# Editing a minibinder against a DUF1876 protein

The target is a DUF1876 domain-containing protein from Rhodoblastus sp.

Target sequence: MALFHMQIVAPDGRDPTECQAELASSRDVWRWIEHVVLRDAHRDGTIRVRDARGDVVVLTGARAARACAIARRTGDALERLAIAV

Starting binder: SSPLSVDAYFNPDGTITIEIKKDGKIVVTLIIKPPNPDFVVMAYRENGRLIIFIRGHKIEELDPKSGVKVEVYVDDDGNVYVEVYVDDDDDQ

Co-folded model of the target and the binder:
């Protein structure tokens, strides 16, 4: 388990949001971002995630992350249909 | 060798700066210009190499210092991978 810090900054730089999560590894950071952006469909701006050492592990646009999260869920559903056939 | 560290921040002009440091000194600077808002930058480590994954934009500047090796390749989807590692034979 490792501690990660997320900062979300609106496009105008106002009202930054900061939160933390304990994740199994850095490989889980992207799924954490997806969870966040799917819960806030109107979120725009920039997401930056740092590990406990302070190293940036992800920098992304909130809209890009949301689009990727939606595309991934669609692809997962299609793969399940292909396996079931 | 000391591990490489990564910082990344958004510039007011819409570009992104990625700084890779060793022993507190910048050894690689990347400047990238993402299409707004469709960008992803990730930094992770694999096999002793730092990998910067870049989607949705092109590298504007890449400024490696001596003592590090940088390799760049692009996959079939147009994603850019920047691999950074310390050359132990040159790190005297």
């Amino acid at each position: 388990m490792a501690l990660f810090h997320m900062q979300i900054v609106a496009p105008d730089g106002r009202d930054p949001t900061e939160c933390q999560a304990e994740l199994a590894s850095s490989r889980d950071v992207w799924r954490w971002i997806e969870h966040v952006v799917l819960r806030d469909a109107h979120r725009d701006g920039t997401i930056r995630v740092r590990d406990a050492r302070g190293d940036v592990v992800v920098l992304t646009g909130a809209r890009a992350a949301r689009a990727c999260a939606i595309a991934r869920r669609t692809g997962d559903a299609l793969e399940r249909l292909a396996i079931a056939v | 060798s000391s591990p490489l560290s990564v910082d990344a921040y958004f510039n007011p002009d819409g570009t992104i700066t990625i700084e890779i440091k060793k022993d507190g000194k910048i050894v690689v600077t990347l400047i990238i210009k993402p299409p707004n808002p469709d960008f992803v930058v990730m930094a992770y480590r694999e096999n002793g190499r730092l990998i910067i994954f870049i989607r949705g934009h092109k590298i504007e500047e890449l400024d490696p210092k001596s003592g590090v090796k940088v390799e760049v390749y692009v996959d079939d989807d147009g994603n850019v991978y920047v691999e950074v590692y310390v050359d132990d034979d040159d790190d005297q």

Every structure here, and every rise, fall or lack of change in binding, is computed rather than measured.

## Trial 1: P3Q and D7I

Q: What happens when the starting binder, our first parent sequence, takes P3Q in a loop and D7I in strand 1?

A: Computed binding goes down sharply, and the binder can no longer be placed reliably. P3 only grazed target R53, but D7 formed a salt bridge with target R50. Isoleucine cannot pair with that charge, a plausible cause, though the edits are not tested separately.

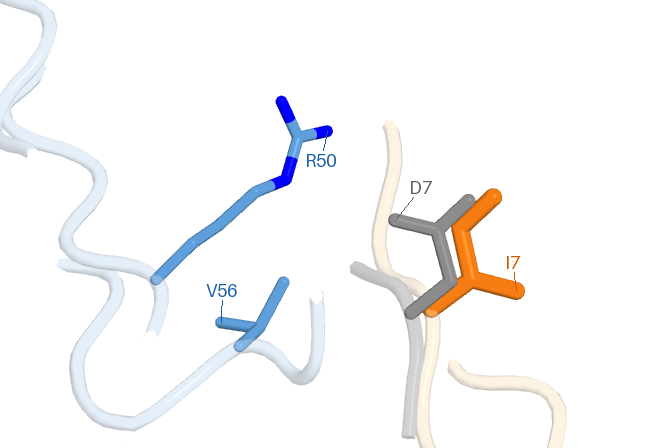
D7I near target R50 and V56, with the old side chain gray, the new one orange and target residues blue. Only one of the repeated predictions is pictured each time, with dashes for its possible hydrogen bonds; some don't hold up in repeat predictions, and the text doesn't count them.

## Trial 2: A8P, F39L and A43G

Q: How does the binder fare with A8P in strand 1, plus F39L and A43G in strand 4?

A: Computed binding goes down steeply, leaving the pose uncertain. A8, F39 and A43 all made backbone hydrogen bonds to the target, and F39 also lay against target L59, T60 and G61. Proline lacks a backbone NH, leucine offers less surface than phenylalanine, and glycine loosens strands, so any could contribute.

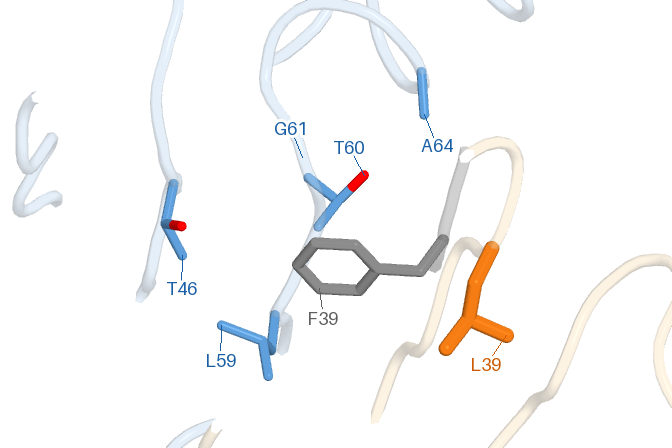
F39L with target T46, L59, T60, G61 and A64.

## Trial 3: V41A and R45W

Q: What do V41A and R45W, both in strand 4, do?

A: They send computed binding down, with no dependable pose. V41 paired its backbone with target L59, and alanine favors strands less. R45 sat near the like-charged target R53 but formed a salt bridge with target D55; tryptophan gives up that attraction along with the repulsion.

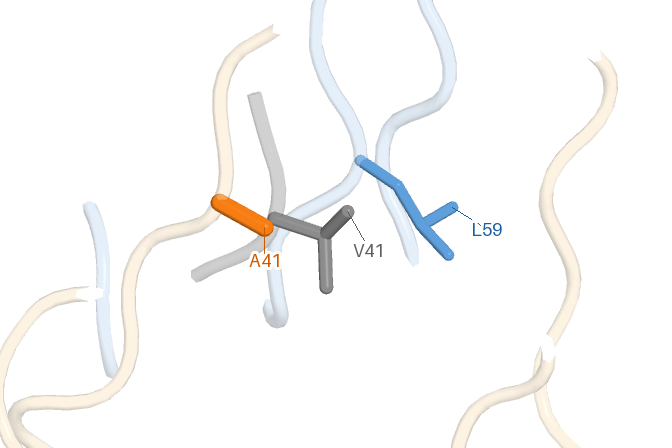
V41A beside target L59.

## Trial 4: A8V and A43I

Q: Suppose two strand alanines become branched, through A8V and A43I?

A: Computed binding goes down, and the binder's placement is unclear. A8 touched target V56 and hydrogen-bonded to target R48, while A43 paired with the backbone of target V57. Branched residues generally suit strands, but there may be too little room at one or both sites.

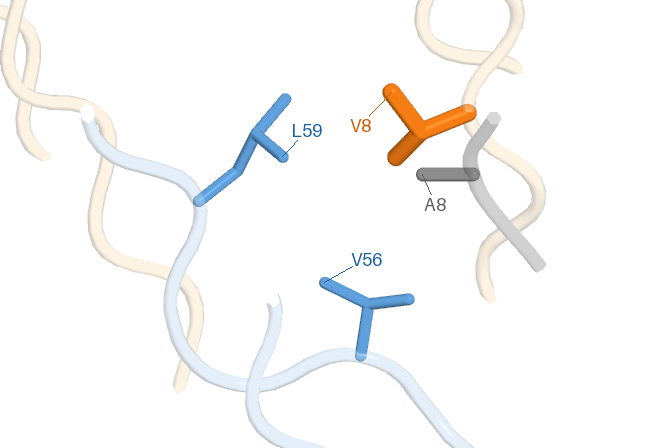
A8V with target V56 and L59.

## Trial 5: I59P

Q: What follows from I59P alone, in a binder loop?

A: Computed binding goes up, and this becomes the parent sequence. Neither residue makes a lasting contact with the target, so contacts do not explain the gain. Proline might stiffen the loop in a useful shape.

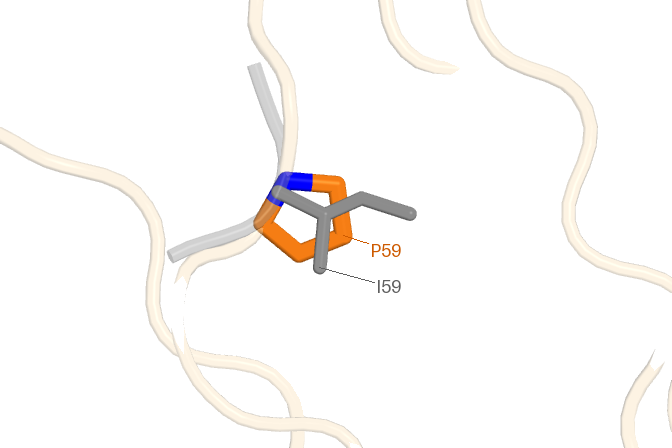
I59P, with no target residue close enough to draw.

## Trial 6: P37Y and V41I

Q: Where does P37Y in a loop, together with V41I in strand 4, take us?

A: Computed binding goes down, so neither edit is kept. Y37 only brushes target G61 and A64, as proline did, and I41 retains valine's backbone pairing and packing with target L59. Binder F10 gains contact with that leucine while binder F39 loses contact with target G61, hinting that the added bulk unsettles the fit.

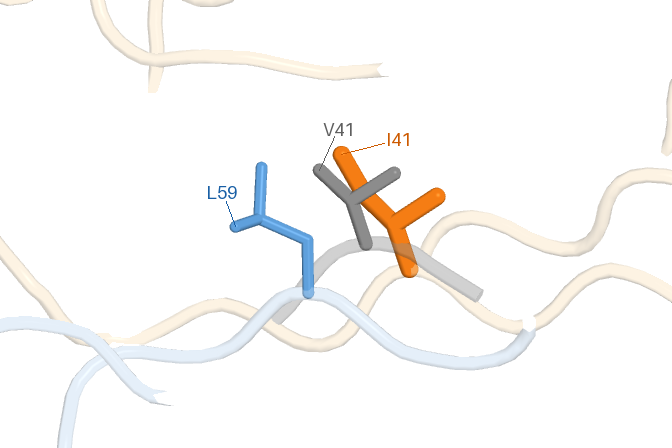
V41I next to target L59.

## Trial 7: A8G and V41I

Q: And if V41I comes with A8G in strand 1?

A: Computed binding goes up, and both edits enter the parent sequence. G8 keeps the backbone hydrogen bond to target R48 but gives up alanine's packing against target V56 and L59. I41 keeps its backbone pairing with target L59, without the packing, and binder M42 trades target V58 for L81.

Removing a methyl group may let the strands settle better. Since V41I also appears in trial 6, its partner edit evidently matters.

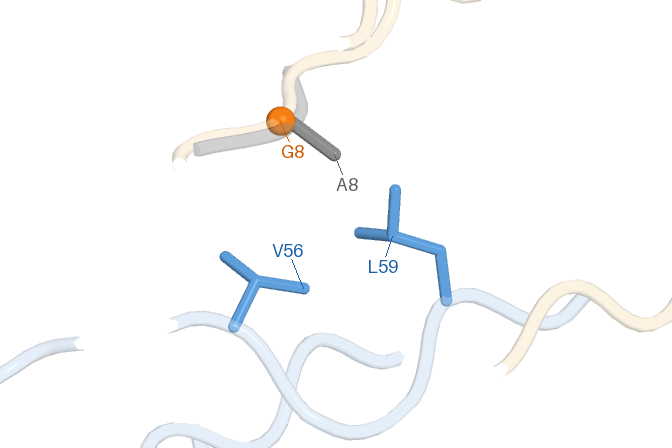
A8G with target V56 and L59.

## Trial 8: I16T, R45P and E46R

Q: What comes of I16T in strand 2, with R45P and E46R in strand 4?

A: Computed binding goes far down, and the pose shifts. Position 16 still only skims target L59. P45 loses the salt bridge to target D55, and proline may distort the strand. R46, unlike the glutamate, reaches the target, touching and hydrogen-bonding to V85, but it approaches the positive R27.

Binder F53 and Y81 find new contacts, while V6, F39 and M42 each lose one. The new arrangement apparently fails to repay those losses.

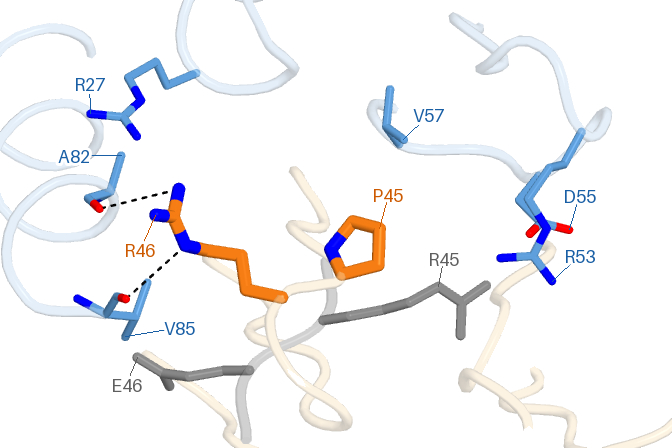
E46R and R45P with target R27, R53, D55, V57, A82 and V85.

## Trial 9: P37N and E46K

Q: How about P37N in the loop and E46K in strand 4?

A: Up goes computed binding, and the parent sequence takes both. P37 rested against target R63, whereas N37 lightly touches target G45, T46, G61, R63 and A64. Position 46 has no persistent target contact before or after. A more flexible, polar loop may fit better, but these faint contacts cannot assign the credit.

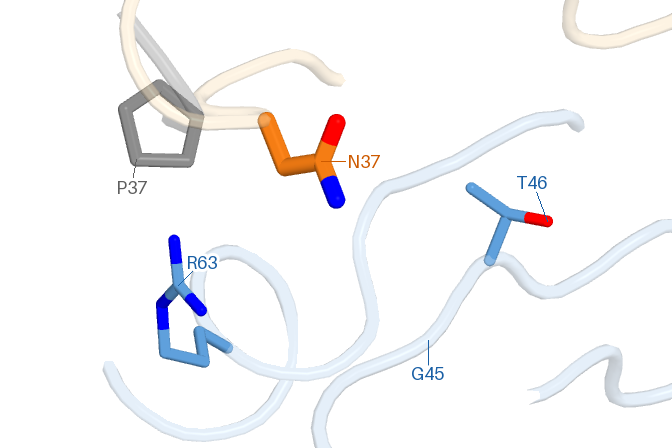
P37N near target G45, T46 and R63.

## Trial 10: P3E and I41V

Q: What if the loop edit P3E accompanies I41V, a return to valine?

A: Computed binding holds about level, and the parent sequence stays. Position 3 does not engage the target with either residue. At 41, both isoleucine and valine here pack against target L59 and pair with its backbone, suggesting that either will serve.

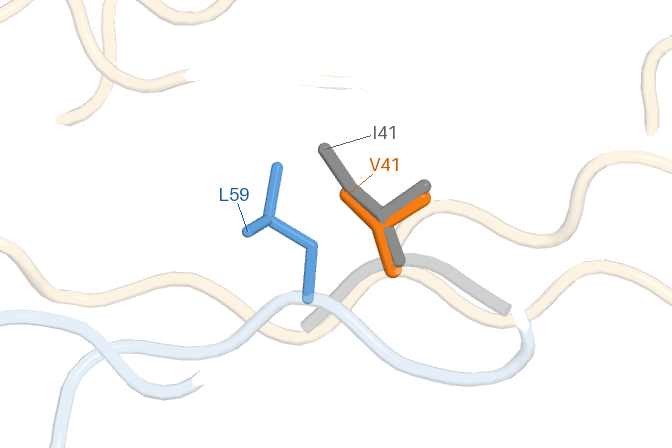
I41V beside target L59.

## Trial 11: V6L and I41S

Q: What is the effect of V6L in strand 1 with I41S in strand 4?

A: Computed binding goes down by a wide margin. L6 keeps its hydrogen bonds to target D55 and V56, but its packing moves from the former to the latter. S41 pairs with target L59 yet no longer packs against it. Binder F39 loses packing with target T60 and G61, although binder F10 and V40 gain contacts. Backbone pairing alone seems insufficient.

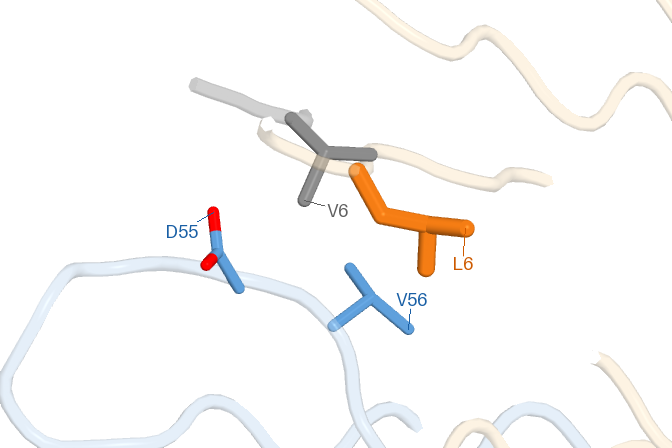
V6L with target D55 and V56.

## Trial 12: Y9W, F10L and H57Q

Q: How do Y9W and F10L in strand 1 combine with H57Q in a loop?

A: With these three, computed binding goes up, and all join the parent sequence. W9, like tyrosine, just grazes target R48 and L59. L10 touches target T46 more lightly than phenylalanine did, and position 57 stays out of steady contact. Binder N37 gains a hydrogen bond to the backbone of target G45, perhaps because the smaller L10 makes room, though no edit is isolated.

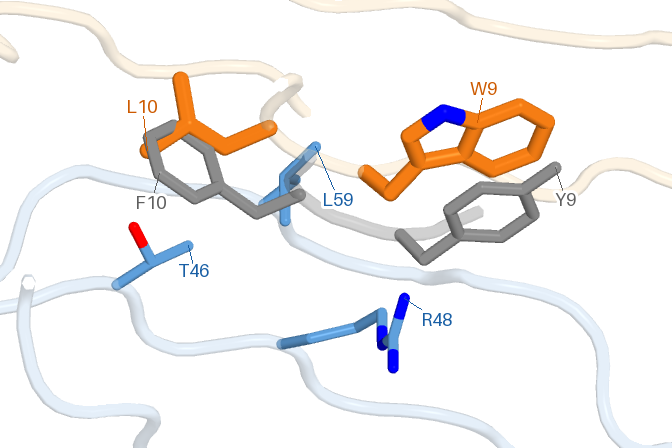
F10L and Y9W with target T46, R48 and L59.

## Trial 13: N37Q and V40L

Q: What happens when N37Q in the loop and V40L in strand 4 each add a carbon?

A: Computed binding goes down, and the edits are dropped. L40 sits against target W30 and T60, just as valine did. Q37 loses the hydrogen bond to target G45, so asparagine's shorter reach may be what positions the amide.

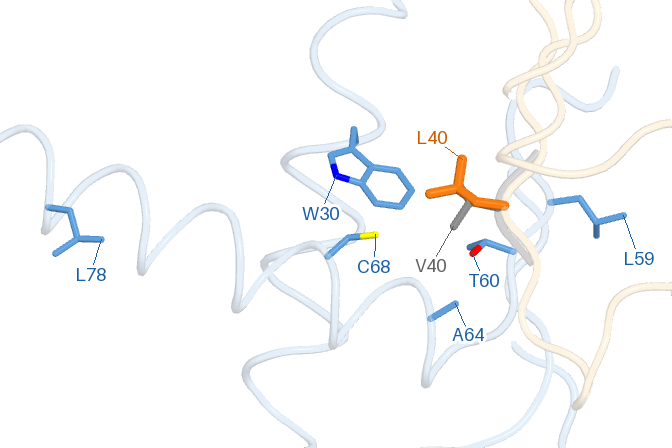
V40L among target W30, L59, T60, A64, C68 and L78.

## Trial 14: V6L and D7E

Q: What about the conservative pair V6L and D7E in strand 1?

A: Computed binding goes down heavily. E7 keeps the salt bridge to target R50, while L6 keeps both hydrogen bonds and adds packing against target V56. The contacts do not explain the fall. V6L features in both this loss and trial 11, which casts suspicion on leucine without isolating it.

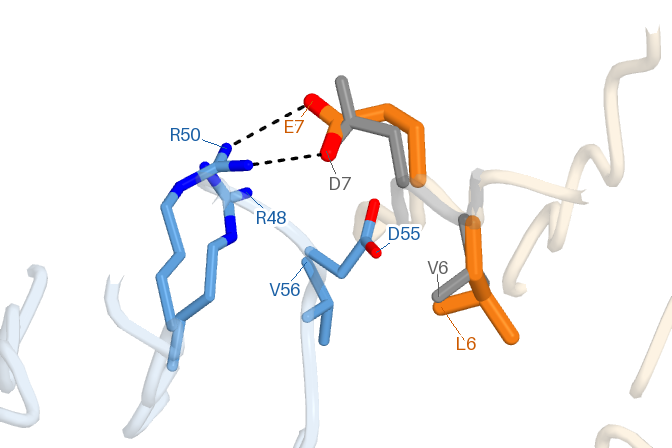
V6L and D7E with target R48, R50, D55 and V56.

## Trial 15: G8V, V40S and F53D

Q: What do G8V, V40S and F53D, in strands 1, 4 and 5, produce?

A: Computed binding goes down a long way, and no trustworthy pose emerges. G8 hydrogen-bonded to target R48, and valine may crowd that spot, as suspected in trial 4. Serine removes the nonpolar surface V40 offered target W30 and T60. F53 had no stable target contact, but a charge there might disturb the binder's fold.

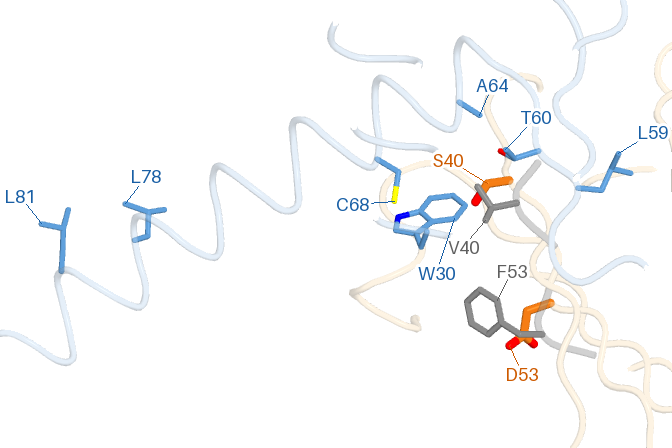
V40S and F53D with target W30, L59, T60, A64, C68, L78 and L81.

## Trial 16: F39Q

Q: What does F39Q do on its own in strand 4?

A: It drives computed binding sharply down. Q39 retains the hydrogen bonds to target T60 and G61 and still lies against T60, but loses packing with target L59 and G61. Binder N37 also loses its bond to target G45. The ring probably both covers this patch and steadies the neighboring loop.

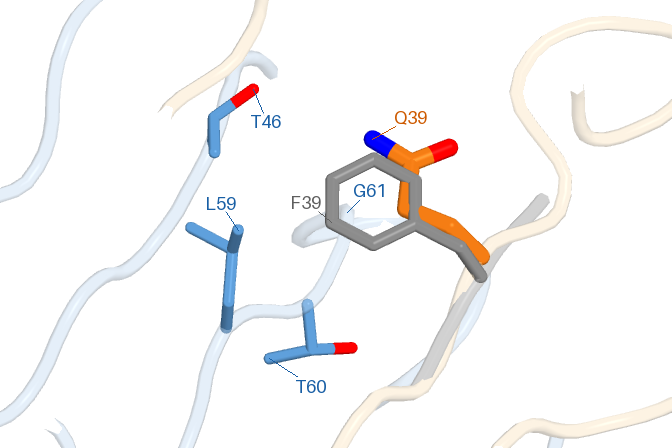
F39Q with target T46, L59, T60 and G61.

## What this target wants

The best design comes from trial 12 and carries A8G, Y9W, F10L, P37N, V41I, E46K, H57Q and I59P. Its computed binding is far above the start's, with a confidently predicted interface.

Final binder: SSPLSVDGWLNPDGTITIEIKKDGKIVVTLIIKPPNNDFVIMAYRKNGRLIIFIRGQKPEELDPKSGVKVEVYVDDDGNVYVEVYVDDDDDQ

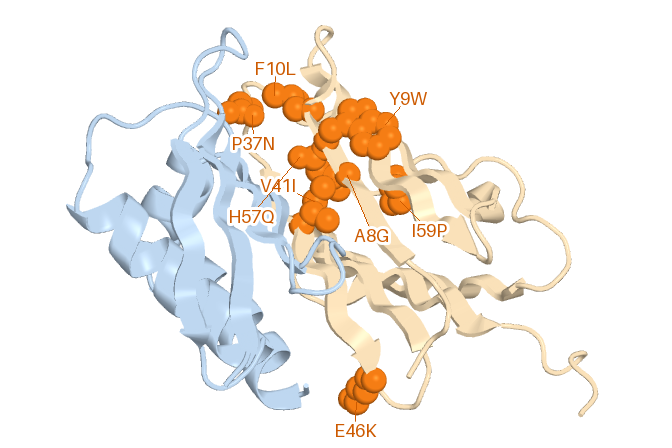
The final complex, with the target pale blue, the binder pale orange and side chains that differ from the start as orange spheres.

The predictions favor two binder strands held by backbone hydrogen bonds: positions 6 and 8 meet target D55, V56 and R48, while 39, 41 and 43 follow target G61, L59 and V57.

Among side chains, the clearest preference is for phenylalanine at 39. The other preferences at the interface come from combined edits: valine at 6, a tiny residue at 8, valine at 40 against target W30, and valine or isoleucine at 41. D7 and R45 supply salt bridges to target R50 and D55, and N37 reaches target G45. Away from the interface, proline is favored over isoleucine at 59.

The predictions argue against proline in the pairing strands, bulk at 8, leucine at 6, polar replacements at 39 to 41, and giving up either salt bridge.